The starting design was a 90-residue minibinder that lay with its first helix against a bacterial RiboL-PSP-HEPN domain-containing protein.

Target sequence: MKVRSLDELENIISREYSWRRKELTNIKNLTLSSRSHIKTTLLKSSLTLLYSHWEGFVKKASIAYCEYLNFQGLCYQDLTQNFHVCALINEFQGQYPPRNFKSSFGIVTGKSLRLSEKLKIDSERYIDTQSNLNSEVLKELTQKLGISYSAYELKENLIDERFLGLRNAISHGEYRCIEEEDFIDLYEEITSLIETFKNQISNSAILKEYLADNKPAV

Starting binder: GETPEEKAARRKRMRQIITIAQAFLLYNFFQIRRSGGGGLTKAEKKEKALELKEEYRDELTDYLKEKFGDPEDVEELVDEEFDPNDEVLQ

The two are predicted to dock like this:
């Protein structure tokens, strides 16, 4: 996927958001207008689709952002700290790095510091929603992208206990009754989070929040 | 005897080393978060991450003192520059 410009990034994100919101609106309206046992089935289907678009949008928007950054001709030394992890991941090529400081640091100081090299993100490897986009996975993702997690801090129980708890039960074939009111509340909350994430990616690209702030020249 | 230019070059090299140490620490925070499928609670992951941060800070400081001398300047620079951006500690 080539994302060469801010316009191309905005187009990809807008297109991904639009078709997913259209599907969610359609199945919500069908579910809310249904009755009896059909509504019970549609509530489960709607929750499953809601999760699919939660994970799917966050993953696609994140990958598009990484591909955009890959085309901007950026050097690691000019980037925020989170992207220095990319340099290490590339350096180790998926090998298991030592965890203790002395072993890890001896290896790295014996190799050239790569911060003068151009950013290269393997977006499909770097962006991993783990088929379970809970608050911890989301937090790691925002850290990897250099965007703030603060919008999600008060939503962790919503994401982990209410949303993913129901999704996991349904995905494992467990019998679960979903109340319409609970679905409506989840729908509104999760679609709001999807839009928040969309806006964060767009704003980060527009404001160049990937560049290191206020690092002194030395 | 050290000139201002020599001090600036020494601190620049130390900043590069601190940057690498922070990247390693952040990578390990990601690994701690991922290995949580191995039975660690959120609080246990946070405690493990705090312990690792302190270990890295202490060993980084010792390494810089041994390599560059001037232990008070090293501690000042580490206090100023070693600030890993990691929300796992929140």
């Amino acid at each position: 996927m080539k994302v060469r410009s801010l316009d191309e990034l905005e187009n990809i994100i807008s297109r991904e958001y639009s078709w997913r919101r259209k599907e969610l609106t359609n199945i919500k309206n069908l579910t809310l207008s249904s009755r009896s046992h059909i509504k019970t089935t549609l509530l489960k289907s709607s929750l499953t689709l809601l999760y699919s678009h939660w994970e799917g949008f966050v993953k696609k928007a994140s990958i598009a952002y990484c591909e955009y950054l890959n085309f901007q001709g950026l050097c690691y030394q000019d980037l925020t700290q989170n992207f220095h992890v990319c340099a290490l991941i590339n350096e180790f090529q998926g090998q298991y790095p030592p965890r203790n400081f002395k072993s890890s640091f001896g290896i790295v100081t014996g190799k050239s510091l790569r911060l003068s090299e151009k950013l290269k993100i393997d977006s499909e490897r770097y962006i991993d929603t783990q088929s379970n986009l809970n608050s911890e996975v989301l937090k790691e993702l925002t850290q990897k992208l250099g965007i703030s997690y603060s919008a999600y801090e008060l939503k962790e129980n919503l994401i982990d206990e209410r949303f993913l708890g129901l999704r996991n039960a349904i995905s494992h074939g467990e019998y679960r009754c979903i109340e319409e009111e609970d679905f409506i509340d989840l729908y509104e909350e999760i679609t709001s989070l999807i839009e928040t994430f969309k806006n964060q990616i767009s704003n980060s690209a527009i404001l160049k929040e990937y560049l290191a702030d206020n690092k002194p020249a030395v | 005897g050290e000139t201002p230019e020599e001090k600036a070059a020494r601190r620049k090299r130390m900043r590069q080393i601190i940057t690498i140490a922070q990247a390693f620490l952040l990578y390990n925070f990601f690994q701690i978060r991922r290995s949580g499928g191995g039975g660690l609670t959120k609080a246990e992951k946070k405690e493990k991450a705090l312990e690792l941060k302190e270990e890295y800070r202490d060993e980084l400081t010792d390494y810089l003192k041994e390599k560059f001398g001037d232990p008070e300047d090293v501690e000042e620079l580490v206090d100023e520059e070693f600030d890993p951006n990691d929300e796992v500690l929140q």

Along that helix, Ile20, Phe24 and Tyr27 covered a largely hydrophobic target surface that included Val85, Leu88, Phe92 and Val108. The second helix rested on the target's Phe101 and Phe105, while the binder's Arg34, Lys42 and Lys45 paired with acidic target residues. All structures and binding outcomes described here came from computational prediction, not laboratory measurement.

With Arg33→Tyr, predicted binding held steady. Arginine had lain against the target's Glu136 and Glu140 and hydrogen-bonded to Gln143, whereas tyrosine only grazed Glu136. The binder's Glu87 gained a hydrogen bond to the target's Tyr149 backbone, which may have compensated. The baseline, the best design so far, stayed unchanged.

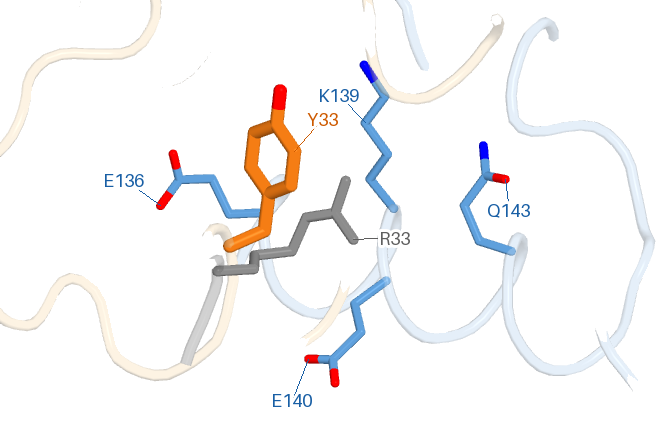
Arg33→Tyr, with the old side chain in gray, the new one in orange, and target residues Glu136, Lys139, Glu140 and Gln143 in blue. Only one of the repeated predictions is pictured each time, with dashes for its possible hydrogen bonds; the discussion ignores those that don't recur across predictions.

The variant combining Gln22→Trp, Tyr27→Asp and Phe30→His was expected to bind far less avidly than the baseline. Gln22 had been peripheral, but Tyr27 had covered the target's Val85, Ile89 and Pro97, and Phe30 had sat against Val85, Glu140, Gln143 and Lys144. No reliable binding arrangement emerged. Making those aromatic positions more polar plausibly hurt, though no single substitution could be blamed.

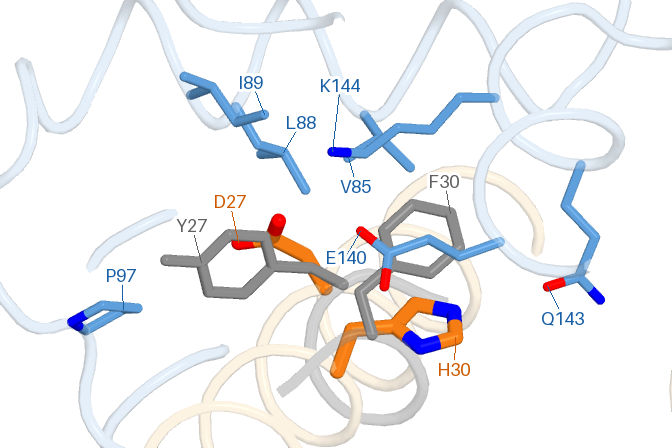
Tyr27→Asp and Phe30→His laid onto the earlier design's pose, near the target's Val85, Ile89, Pro97 and Gln143.

Together, Leu26→Ser, Asp83→Gly and Asn85→Asp performed far worse in the prediction, leaving the binder's placement uncertain. Leu26 had rested on the target's Val85, while both loop residues had only skimmed Gln81 and, for Asn85, Gln143. Lost hydrophobic contact or an altered loop could have been responsible.

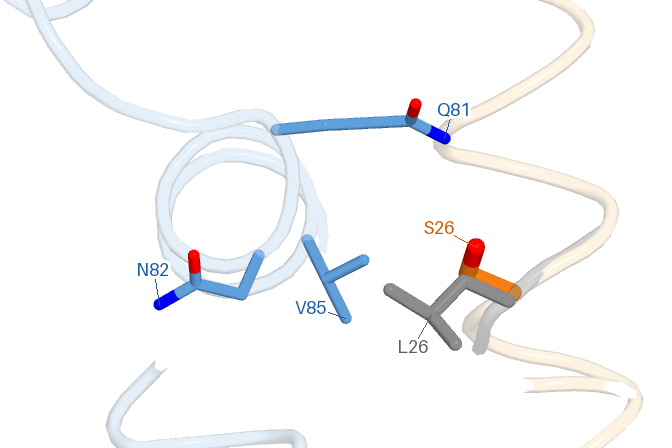
Leu26→Ser beside the target's Gln81, Asn82 and Val85.

Glu87→Gln was predicted to be affinity-neutral. This loop residue lost its backbone hydrogen bond to the target's Lys139 and merely brushed Gln143, while the binder's Lys42 gained a hydrogen bond to Ser135. The negative charge seemed dispensable, and the baseline stood.

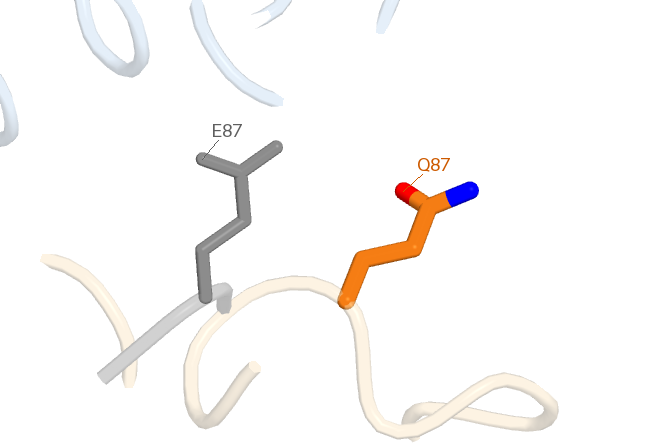
Glu87→Gln, with the old binder laid onto the new pose and no target residue close enough to draw.

Lys45→Glu likely made a looser binder. Lysine had formed a salt bridge with the target's Glu136, and the variant could not be placed with confidence. Reversing the charge presumably turned attraction into repulsion.

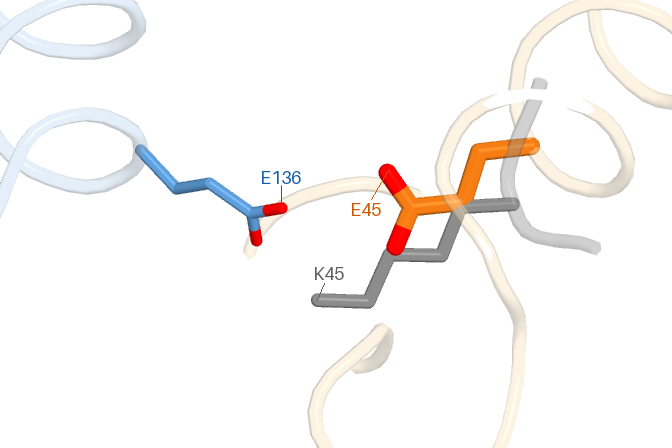
Lys45→Glu next to the target's Glu136.

The computed effect of Ile17→Leu, Ala23→Tyr and Phe24→Thr was neutral, so they were not kept. Leu17 stayed on the target's Phe105, and Tyr23 touched Gln81 and His84 where alanine had touched His84 and Leu88. Thr24 retained Ser104 but gave up Leu88, Phe92 and Val108. New packing by the binder's Ile20 on Phe105 and Tyr27 on Leu88 may have offset the missing ring.

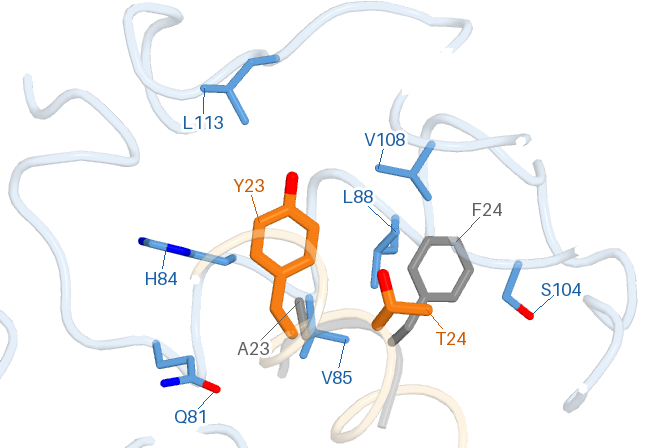
Phe24→Thr and Ala23→Tyr among the target's Gln81, His84, Leu88, Ser104 and Val108.

For Arg34→Lys, predicted binding was lower. Arginine had formed salt bridges with the target's Asp128 and Glu140, despite the nearby positive Lys144. Lysine preserved the charge but yielded no dependable model of the complex, suggesting that arginine's longer reach and broad guanidinium group were needed to span the acids.

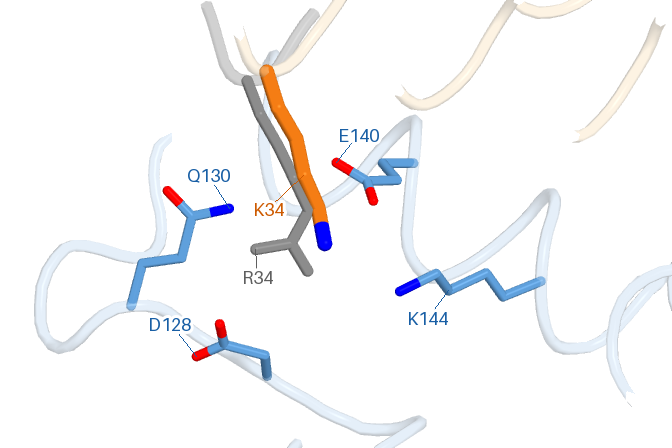
Arg34→Lys with the target's Asp128, Gln130, Glu140 and Lys144.

The Thr19→Tyr, Phe24→Ser and Phe30→His mutant was expected to bind much less avidly. The original residues had contacted the target's His84, the Leu88 and Phe92 patch, and the surface around Val85, respectively. The variant found no convincing position. Since Phe24 had already proved replaceable in one setting, its loss alone was not a safe explanation.

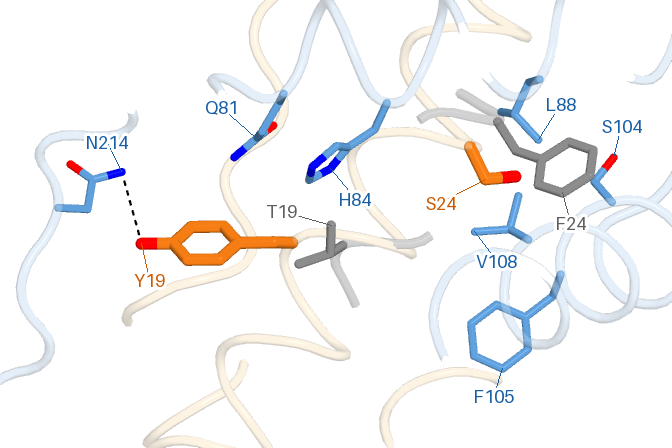
Phe24→Ser and Thr19→Tyr near the target's Gln81, His84, Leu88 and Phe105.

Against the target, the Val88→Leu variant performed better in the prediction and became the baseline. Valine had only grazed the target's Lys139 and Gln143, whereas the leucine's backbone hydrogen-bonded to Gln143. Elsewhere, the binder's Arg34 gained contact with Gln130 and Lys42 with Ser135 and Glu136, while Arg33 and Glu87 lost contacts. The benefit may have come from a small resettling of the interface more than from the side chain itself.

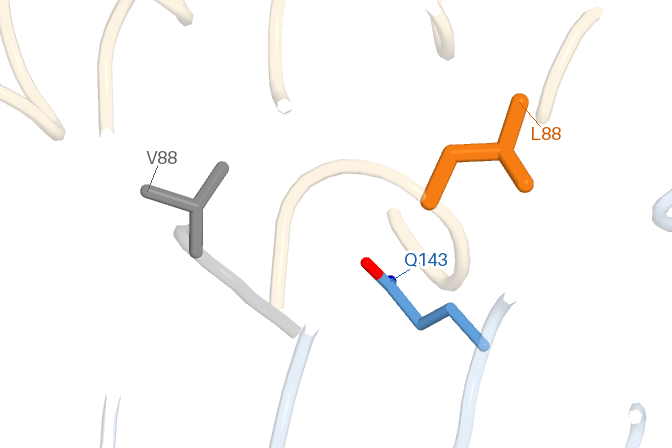
Val88→Leu beside the target's Gln143, with the old binder laid onto the new pose.

Thr19→Ser was predicted to enhance affinity and was carried forward too. Threonine had simply leaned on the target's His84, while serine hydrogen-bonded to it. Shedding a methyl group probably let the hydroxyl turn toward the histidine ring.

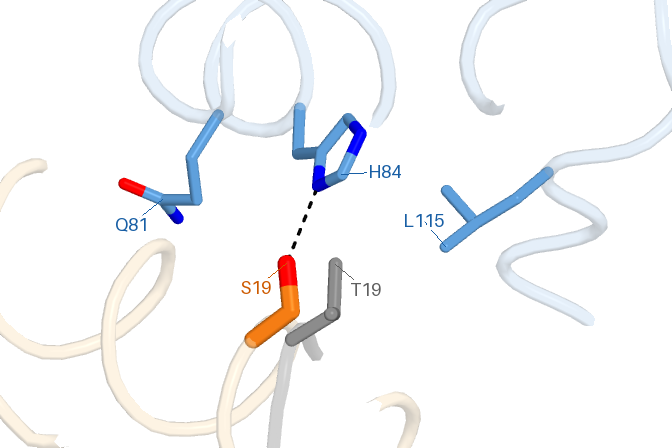
Thr19→Ser with the target's Gln81, His84 and Leu115.

Ile20→Leu likely left the binder neither tighter nor looser. Leucine kept isoleucine's contact with the target's Leu113 and added Leu115, but the binder's Ala23 came away from Leu88, and its Leu52 from Arg99. Gains and losses apparently balanced, and the baseline remained.

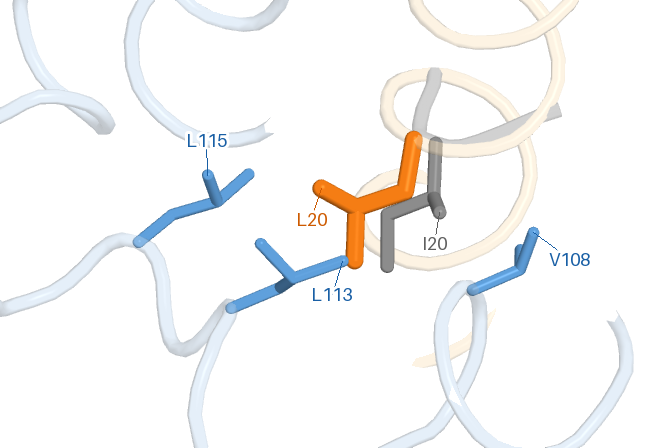
Ile20→Leu against the target's Val108, Leu113 and Leu115.

The combination of Ser19→Phe, Tyr27→Arg and Lys48→Glu was computed to be strongly unfavorable, with no trustworthy arrangement of the complex. It removed the serine's bond to the target's His84, along with tyrosine's hydrophobic packing and its bond to the Gln95 backbone. Lys48 had sat near the target's like-charged Arg99, so glutamate looked reasonable there, but any benefit was hidden by the overall loss.

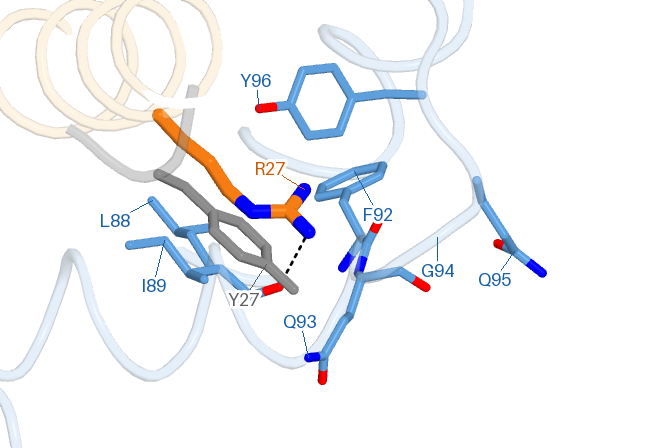
Tyr27→Arg among the target's Leu88, Ile89, Phe92, Gln95 and Tyr96.

With Ile20→Leu, Gln22→Lys and Gln90→Asn, predicted binding was higher, and all three entered the baseline. Position 20 moved from the target's Leu113 to Phe105 and Leu115. Lys22 kept the hydrogen bond that glutamine had by then formed with Gln81 and also lay against that residue, while Asn90 preserved a backbone bond to Lys139. The binder's Ser19 and Glu81 also engaged Gln81, although its Leu88 lost the bond to Gln143. Closer packing around Gln81 may have helped. Ile20→Leu had been neutral alone, and the credit could not be divided.

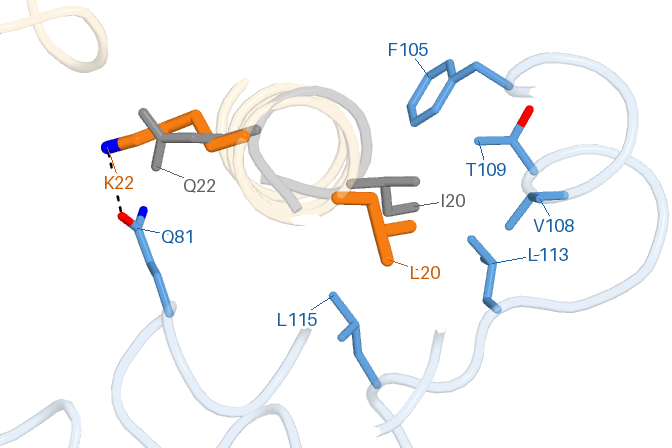
Ile20→Leu and Gln22→Lys near the target's Gln81, Phe105, Leu113 and Leu115.

The Ala21→Ser, Arg33→His and Tyr56→Gln mutant was expected to bind far less avidly. Ser21 kept the target's Phe105 but lost Phe101. His33 gave up arginine's contacts with Lys139 and Gln143 and hardly reached Glu136. Gln56 still touched Phe101 but lacked tyrosine's hydrogen bond to the Arg99 backbone. Because Arg33 had been replaceable earlier, the changes around Phe101 were plausible contributors, though neither was tested alone.

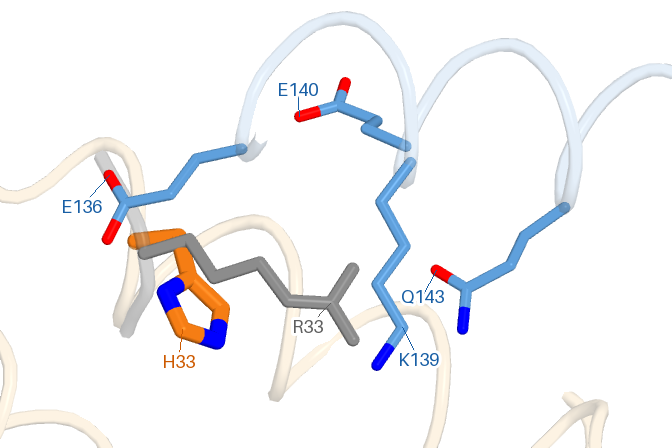
Arg33→His with the target's Glu136, Lys139, Glu140 and Gln143.

In the prediction, Glu80→Tyr performed on par with the baseline and was not retained. Glutamate had made no lasting target contact, while tyrosine hydrogen-bonded to the Pro216 backbone and rested on Val218. These lay at the very end of the target chain, perhaps too mobile a spot to add much.

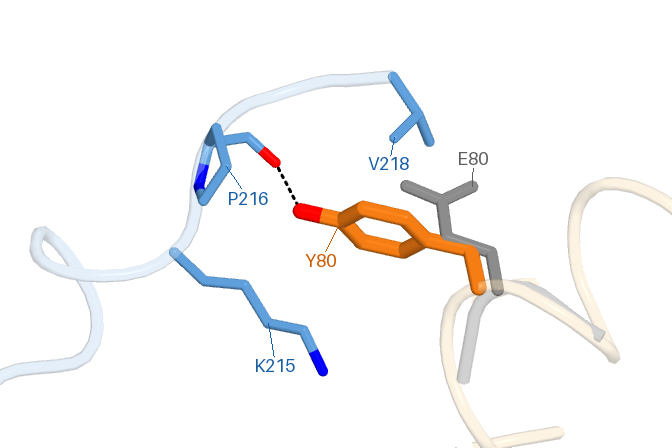
Glu80→Tyr beside the target's Lys215, Pro216 and Val218.

The best design overall carried Thr19→Ser, Ile20→Leu, Gln22→Lys, Val88→Leu and Gln90→Asn. It was predicted to bind far better than the starting design, with a confidently modelled interface.

Final binder: GETPEEKAARRKRMRQIISLAKAFLLYNFFQIRRSGGGGLTKAEKKEKALELKEEYRDELTDYLKEKFGDPEDVEELVDEEFDPNDELLN

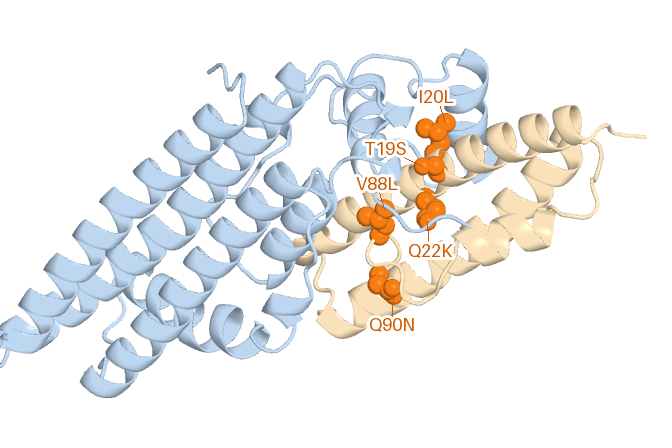
The final complex, with the target in pale blue, the binder in pale orange and the side chains that differ from the start as orange spheres.

For this target, the predictions favored a hydrophobic first helix flanked by well-matched polar groups. The best design placed an aliphatic side chain at binder position 20 against the target's Phe105 and Leu115, and aromatic rings at 24, 27 and 30 across Phe92, Leu88, Ile89 and Val85, although position 24 allowed some trade-off. Ala21 and Tyr56 covered the target's Phe101. The clearest single-position preferences were serine at 19 for the target's His84, arginine at 34 for Asp128 and Glu140, lysine over glutamate at 45 for Glu136, and leucine over valine at 88. Lysine at 22 suited the target's Gln81 as part of a combination.

The predictions argued against reversing the charge at 45 or swapping Arg34 for lysine. More tentatively, since these changes only came in groups, they disfavored bulky rings at 19, charge at 27, histidine at 30 and polar replacements for Ala21, Leu26 or Tyr56. Extra contacts at the target's tail brought no predicted gain.